Researcher: Which surface of the target, a (2Fe-2S) ferredoxin domain-containing protein from Bacillota, does the binder cover?

Modeller: A patch of strands and cysteine-bearing loops, edged by helical residues. All structures and binding outcomes here are computed predictions, not measurements.

Researcher: The target sequence is: MTDLKICVGSACHLKGSYDVINIFKNCVQSRNAADEIEIKAAFCIGHCTEAVSVCFMDEIYSVNADTAENFFDDVVMSSLRS

The starting antibody Fv is: VH: QVQLQESGPGLVAPSQSLSITCTVSGFSLTTYGVNWVRQPPGKGLEWLGMIFSGGSTTYNSALKSRLSISKDNSKSQVFLKMNSLHTDDTARYYCARIDMEGMSYWGQGTTVTVSS VL: DIVLTQSPASLSASVGETVTITCRASGNILGALAWYQQKQGKSPQLLVYYGSDLADGVPSRFSGSGSGTQYSLKINSLQPDDFGSYYCQHGFGGPYTFGGGTKLEIK

In silico complex, binder last:
């Protein structure tokens, strides 16, 4: 079980964080990854001016709704199933 | 080494304003934000508010009309101001760095007594 | 704002016992929960973050668990140094809040 952490809070474009979380939830379900990925909300550190901060395997990424599904496939699923 | 240190007035009269300074070292205020937390004697912790590295602020909803948080990045200082003090504002006041984990680094705290 | 209800408010236990402290959130916080230990006269110290991850230097007899709205801190084999106050804290969806605290005392 690997954590996929999404920065939430007032400074992280709260709506954008919810959108990214919902997209990731749909990806976990549609890729049958519920036994591999746990979506967790992390405390915001204030880097989210235009995109949502996502932490995966100790790396921080900038993700928005337009890029979230590609990020999930290209970074998250690629790392877990390679 | 990451360090935070609070400096405040000690004793303040009711209805006046409180000003506390948090001086930080071992990190830059352009990279990390700071929380303010207080603890009345014998009571629990109460989060007051935060200022992010970019300067935006968020406050405890119950206290927000009386609170103001600001900073000076070049002096490595964060400021807490609270107006219209009551004796219930007597507490130990802490600053703590904002981290994704929560509050990993805390100051020692400074005691403020509001008394007539 | 999400309210954290922490229980029990106080707890007496002997060295060597195992204790569990609970924190209930009024809404789903997705694991954005931290636990702090505060010893008498000292600043709080982070023990557990993301609901279950141990902070650096925290002994493995501490464990955090939970998801959604229900979280627990378990302390196995209590040591004299473990007595003090414990607080849960979250930051999901808005302002941070603390639970009311649990005072752990020597029986």
């Amino acid at each position: 079980m690997t954590d996929l952490k999404i920065c939430v809070g007032s400074a992280c474009h709260l709506k954008g964080s919810y959108d990214v979380i919902n997209i990731f939830k749909n990806c976990v379900q549609s890729r049958n990854a519920a036994d591999e990925i746990e979506i967790k909300a992390a405390f915001c550190i204030g880097h989210c001016t235009e995109a949502v901060s996502v932490c995966f395997m100790d790396e921080i990424y900038s993700v928005n709704a337009d890029t979230a599904e590609n990020f999930f496939d290209d970074v998250v699923m690629s790392s877990l199933r390679s | 080494q990451v360090q935070l240190q609070e400096s405040g007035p000690g004793l303040v009269a009711p209805s006046q304003s409180l000003s506390i300074t948090c001086t930080v070292s071992g990190f830059s205020l352009t990279t990390y934000g700071v929380n303010w937390v207080r603890q009345p004697p014998g009571k629990g912790l109460e989060w007051l508010g935060m200022i992010f590295s970019g300067g935006s602020t968020t406050y405890n909803s119950a206290l927000k009309s009386r609170l103001s948080i600001s900073k000076d990045n070049s002096k490595s200082q964060v400021f807490l101001k609270m107006n219209s003090l009551h004796t219930d504002d007597t507490a130990r006041y802490y600053c703590a760095r904002i981290d994704m984990e929560g509050m990993s680094y805390w100051g020692q705290g400074t005691t403020v007594t509001v008394s007539s | 704002d999400i309210v954290l209800t922490q229980s029990p408010a106080s707890l007496s236990a002997s060295v060597g016992e195992t204790v569990t402290i609970t924190c209930r959130a009024s809404g789903n916080i997705l694991g954005a929960l931290a636990w702090y230990q505060q010893k008498q006269g000292k600043s709080p110290q982070l023990l557990v973050y993301y609901g279950s991850d141990l902070a650096d230097g925290v002994p493995s007899r501490f464990s955090g668990s939970g998801s959604g709205t229900q979280y627990s801190l378990k302390i196995n084999s209590l040591q004299p140094d473990d007595f003090g106050s414990y607080y849960c804290q979250h930051g999901f969806g808005g302002p941070y809040t603390f639970g009311g605290g649990t005072k752990l005392e020597i029986k």

Numbering is sequential along each chain. H: marks the heavy chain and L: the light; target residues have no prefix.

Take S to Y at position H:53 and I to Y at position H:98. The starting design has no reliable placement, so neither has known contacts.

Modeller: The pair is predicted to impair binding. Placement stays uncertain, leaving no contacts to explain why, and the start remains the best design so far.

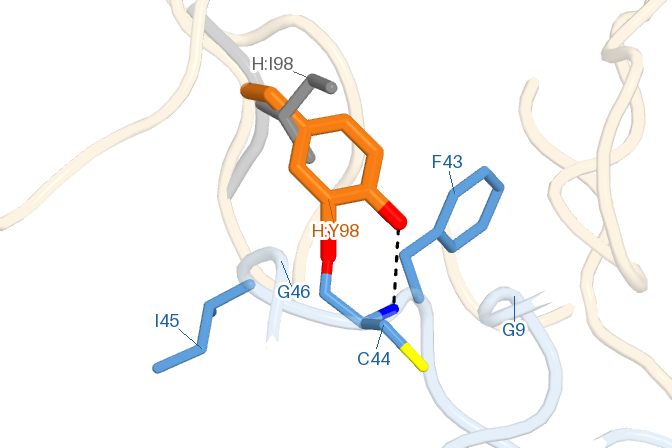
I to Y at position H:98 with F43, C44 and I45, showing the old side chain gray, the new orange and target residues blue. Only one of the repeated predictions is pictured each time, with dashes for its possible hydrogen bonds; the text counts only contacts that most of the models share.

Researcher: What about F to E at position H:52 and G to E at position H:54, in CDR-H2, also without known contacts?

Modeller: This is a far better predicted binder, and both substitutions stay. H:E52 hydrogen-bonds to S10 and H:E54 rests against C48. Polar side chains may suit these loops, though either substitution could be responsible.

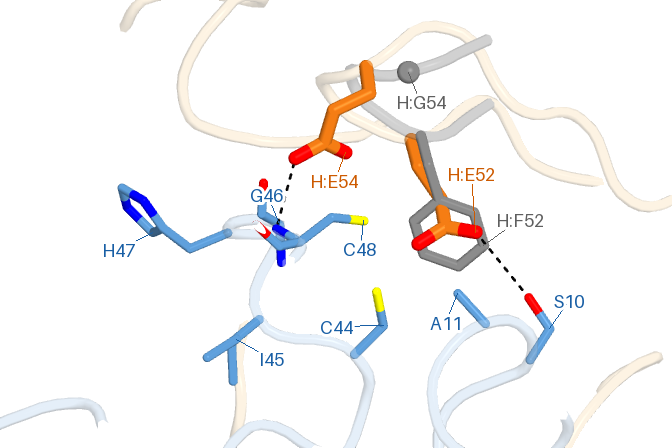
F to E at position H:52 and G to E at position H:54, with S10 and C48.

Researcher: Now M to F at positions H:100 and H:103, and L to M at position L:30. H:M100 contacts A42, I45 and C55, with a backbone bond to F43. H:M103 has no lasting contact, and L:L30 meets Y18 and I21.

Modeller: They are expected to enhance affinity and are carried forward. H:F100 keeps those contacts and adds C7 and I60, while the other positions' contacts are unchanged. The ring plausibly fills a hydrophobic patch better, but its effect isn't isolated.

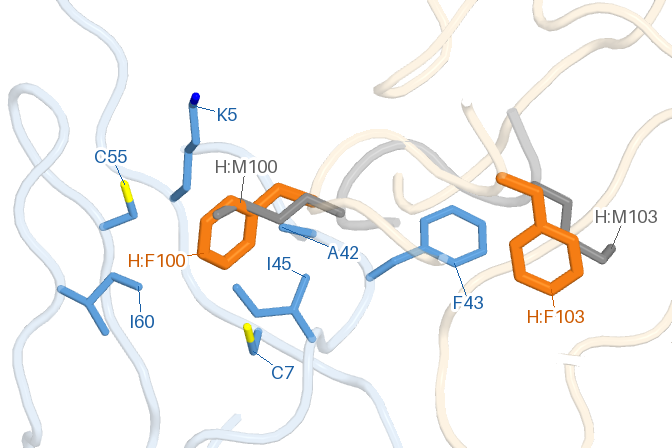
M to F at positions H:100 and H:103, with C7, I45, C55 and I60.

Researcher: And Q to Y at position L:89 with G to A at position L:93? The glutamine lies against F43; the glycine bonds to V8, backbone to backbone.

Modeller: That design is much less likely to bind, by the model, and is dropped. Both interactions persist and L:A93 also reaches H13, so the contacts don't explain the loss.

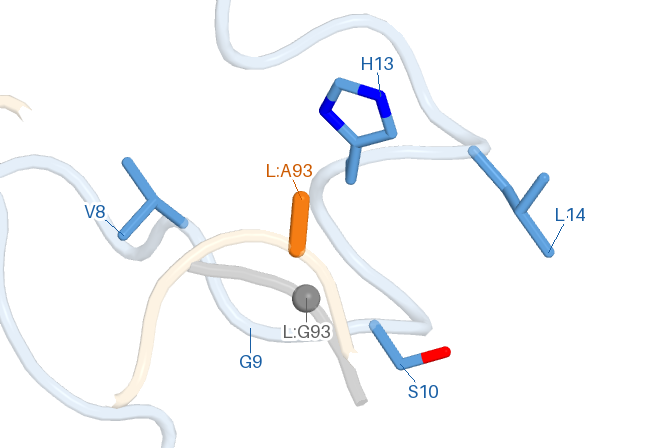
G to A at position L:93, with V8 and H13.

Researcher: Consider G to L at position L:31, which grazes A41, and F to L at position L:92, which contacts V8 and L14.

Modeller: Predicted binding is greatly impaired, so neither stays. The antibody can no longer be placed reliably. Losing the aromatic cover over V8 and L14 may matter, but the two effects can't be separated.

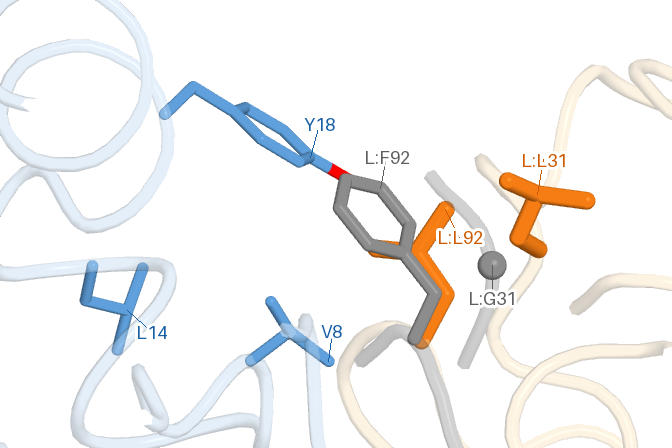
F to L at position L:92 and G to L at position L:31, with V8, L14 and Y18.

Researcher: What of I to A at position H:98 alone? The isoleucine sits against F43 and C44.

Modeller: Expected affinity is about unchanged, and it isn't adopted. Alanine only brushes C44 and I45, while H:S53 gains hydrogen bonds to G46 and H47, perhaps offsetting the lost packing.

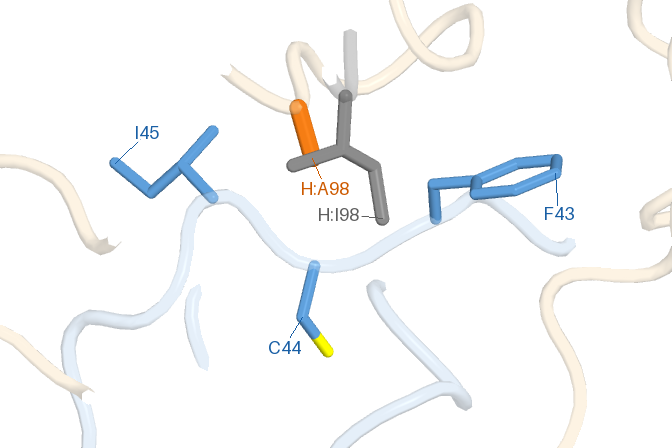
I to A at position H:98, with F43, C44 and I45.

Researcher: Suppose that same substitution comes with Y to T at position L:96, where tyrosine contacts G9.

Modeller: Together they are predicted to improve binding, giving the best design so far. L:T96 just reaches F43, and the H:S53 bonds reappear. Since alanine alone was neutral, threonine seems to matter, by itself or in combination, possibly by easing crowding.

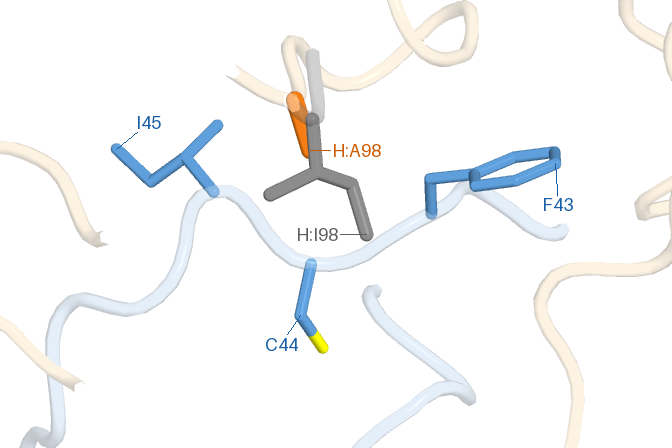
I to A at position H:98, with the neighbouring F43, C44 and I45.

Researcher: How about D to L at position H:99 and D to W at position L:53? H:D99 skims F43, C44 and I45. L:D53 forms a salt bridge with K40 but lies near the like-charged D3.

Modeller: This is a much poorer predicted binder and is set aside. Leucine makes only light contact, tryptophan hardly reaches K40, and the salt bridge from H:E101 to K5 also disappears. Losing charge pairing probably outweighs any relief near D3.

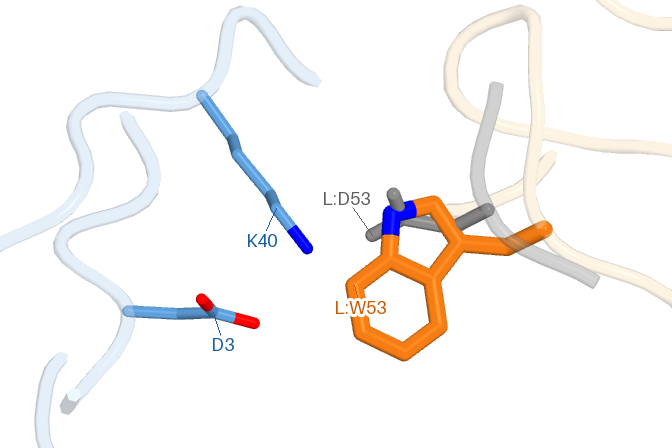
D to W at position L:53, with D3 and K40.

Researcher: Then T to N at position H:30, which has a backbone hydrogen bond to H47, and A to M at position H:98, which brushes C44 and I45?

Modeller: They are expected to reduce affinity, so neither is kept. Methionine lies against C44, I45 and G46, but H:N30 and H:T31 lack the earlier bonds to H47. The added packing apparently doesn't compensate.

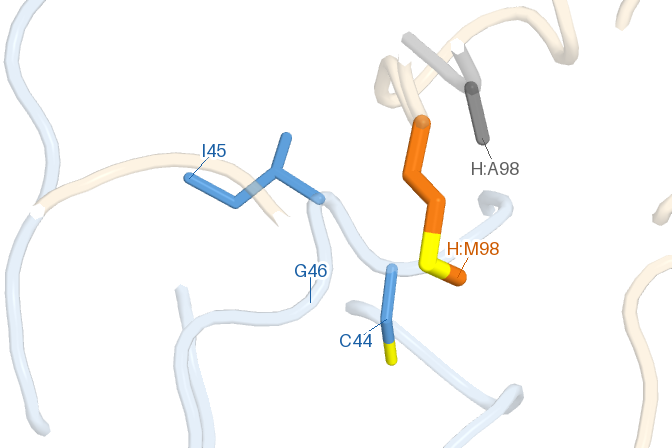
A to M at position H:98, with C44, I45 and G46.

Researcher: Take G to S at position H:33 and G to D at position H:102. The former bonds to the I45 backbone; the latter lightly touches F43.

Modeller: By the model, binding becomes far less likely, and both glycines stay. No dependable placement emerges. Either site may lack room for a side chain.

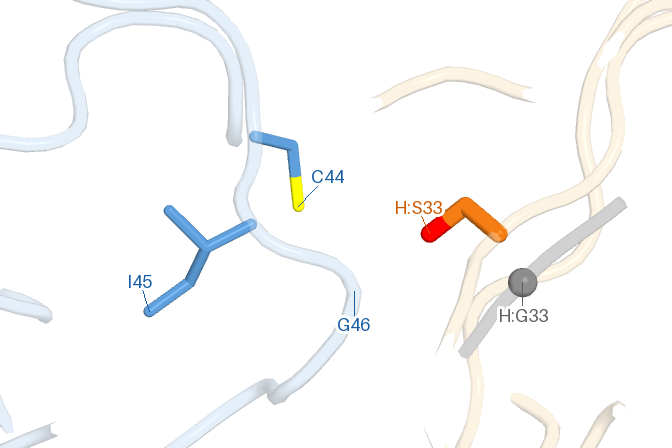
G to S at position H:33, with C44, I45 and G46.

Researcher: What about D to Y at position L:53, the partner of K40, and F to N at position L:92, now covering V8, L14 and Y18?

Modeller: The result is a poorer predicted binder, which isn't kept. Tyrosine hydrogen-bonds to E38 and leans on K40; asparagine hydrogen-bonds to Y18 and keeps V8 but loses L14. These bonds seem a poor exchange for a salt bridge and aromatic packing.

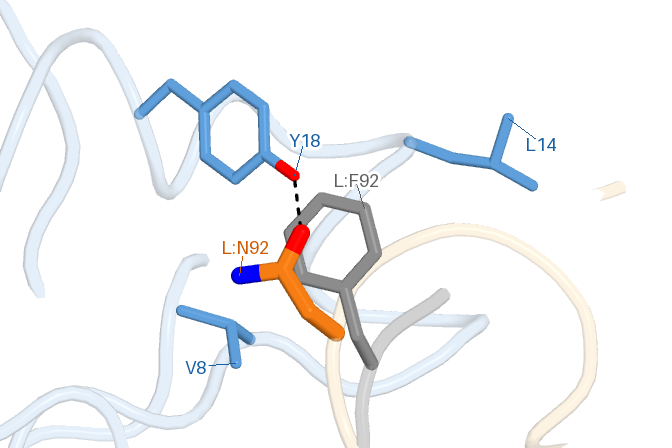
F to N at position L:92, with V8, L14 and Y18.

Researcher: Consider D to M at position H:99, F to V at position H:100 and M to I at position L:30. The aspartate skims the F43 loop, the phenylalanine spans K5, A42, I45, C55 and I60, and the methionine meets Y18 and I21.

Modeller: Expected affinity falls sharply, and all are discarded. H:V100 retains only A42 and the F43 backbone bond, probably being too short for the patch. H:M99 makes slight contact, and L:I30 trades I21 for A41. The K5 salt bridge vanishes, as in the other design replacing H:D99, hinting that this aspartate supports its loop.

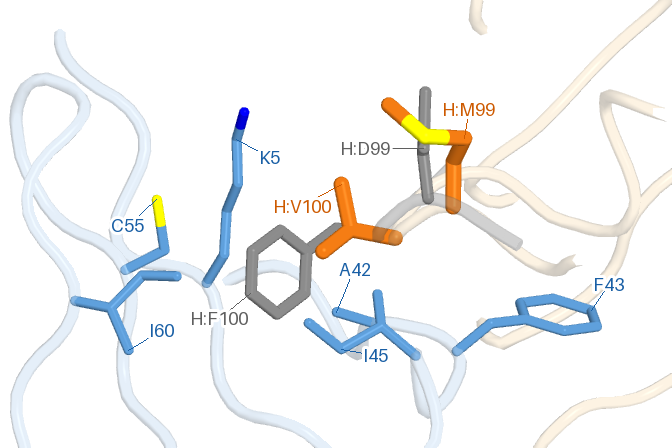
F to V at position H:100 and D to M at position H:99, with A42, I45, C55 and I60.

Researcher: And G to R at position L:31 alone, where glycine grazes A41?

Modeller: It is predicted to improve binding and is carried forward. Arginine makes no lasting target contact, so the benefit looks indirect. H:F100 gains S53 and V54 and L:M30 shifts from I21 to A41, though L:A32 loses A41 and L:Y50 loses K5.

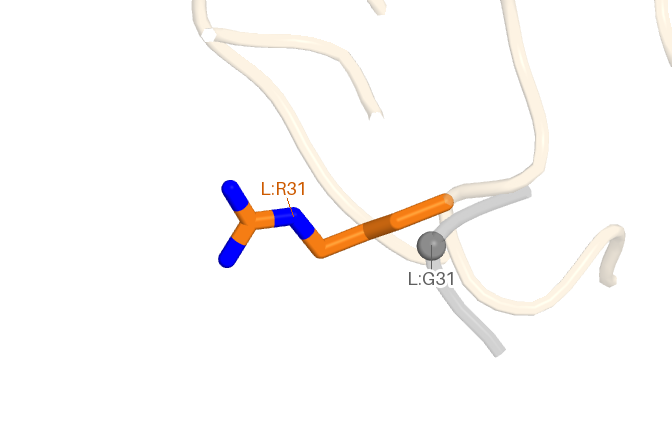
G to R at position L:31, with no target residue close enough to draw.

Researcher: Now G to N at position H:33, bonded to the I45 backbone, and A to F at position L:34, which contacts F43.

Modeller: This design is far less likely to bind, by the model, and is dropped. L:F34 still meets F43, but H:N33 loses the backbone bond, and H:S53 loses bonds to G46 and H47. Added bulk may push that target loop away.

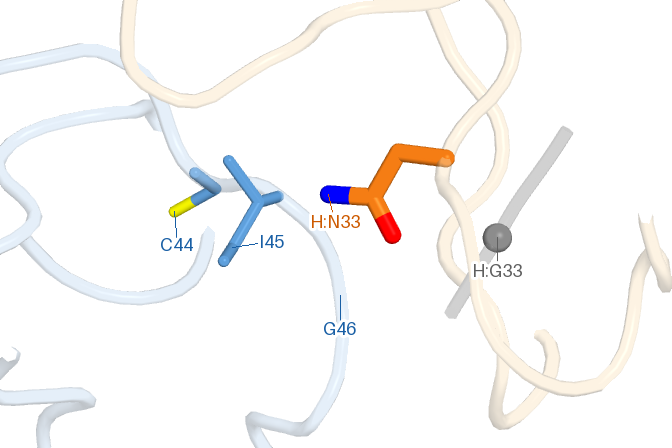
G to N at position H:33, with C44, I45 and G46.

Researcher: What of T to M at position H:31 and E to Q at position H:52? The threonine skims I45, H47 and I60. The glutamate contacts G46 and C48, hydrogen-bonding to the C48 backbone.

Modeller: Predicted binding stays about level, so the best design so far stands. Methionine rests on H47, and glutamine bonds to the H47 and C48 backbones. Hydrogen bonding may matter more than charge at H:52.

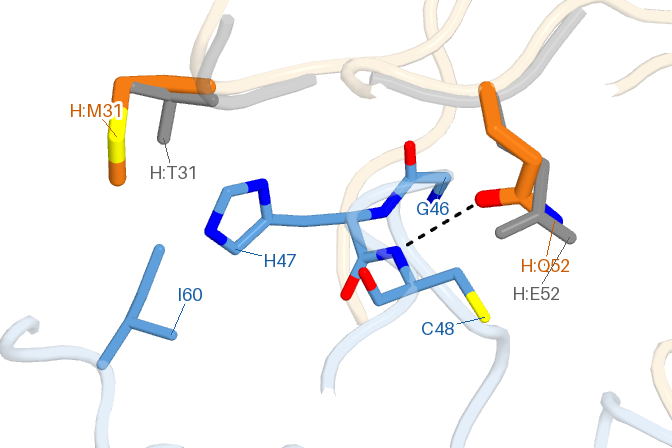
E to Q at position H:52 and T to M at position H:31, with G46, H47 and C48.

Researcher: And G to S at position H:102, beside F43, with G to E at position L:93, bonded to the V8 backbone?

Modeller: They are expected to reduce affinity greatly and aren't kept. Placement becomes unreliable. Every design replacing either glycine fares badly, suggesting tight spaces or special backbone shapes, though none tests one alone.

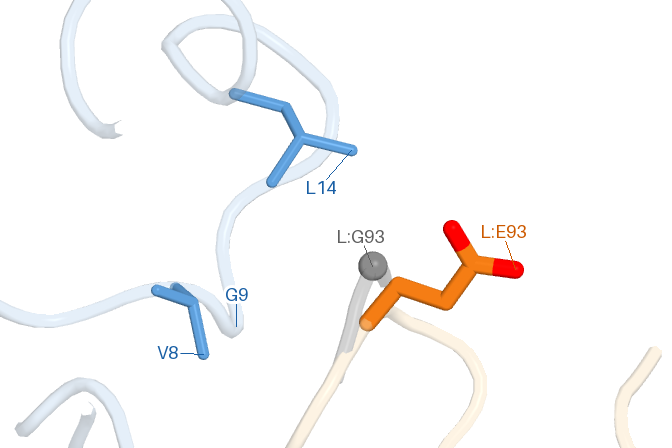
G to E at position L:93, laid onto the earlier design's pose, with V8, G9 and L14.

Researcher: Which design is best overall?

Modeller: The one that adds L:R31 to the retained H:E52, H:E54, H:A98, H:F100, H:F103, L:M30 and L:T96. It is a far better predicted binder than the start, with a confidently modelled interface.

Its sequence is: VH: QVQLQESGPGLVAPSQSLSITCTVSGFSLTTYGVNWVRQPPGKGLEWLGMIESEGSTTYNSALKSRLSISKDNSKSQVFLKMNSLHTDDTARYYCARADFEGFSYWGQGTTVTVSS VL: DIVLTQSPASLSASVGETVTITCRASGNIMRALAWYQQKQGKSPQLLVYYGSDLADGVPSRFSGSGSGTQYSLKINSLQPDDFGSYYCQHGFGGPTTFGGGTKLEIK

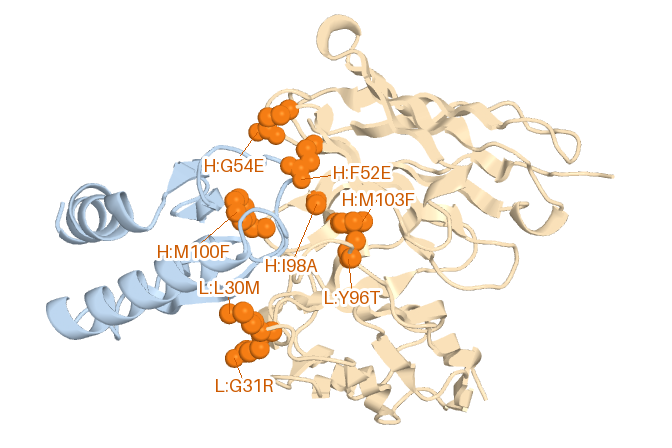
The whole final complex, target pale blue and binder pale orange, with side chains that differ from the start as orange spheres.

Researcher: So what does this target want from a binder?

Modeller: The predictions favor aromatic side chains at H:100, over I45, C55 and I60, and at L:92, over V8, L14 and Y18. They favor polar residues at H:52 to H:54 for hydrogen bonds along G46 to C48, and acids at H:101 and L:53 for K5 and K40.

Glycines at H:33, L:91, L:93 and L:94 supply backbone bonds to I45, V8 and G9, and small residues at H:98 and L:96 work well together. The predictions argue against shrinking the aromatics, replacing H:D99 or L:D53, or enlarging H:G33, H:G102 or L:G93, although those warnings all come from combined substitutions.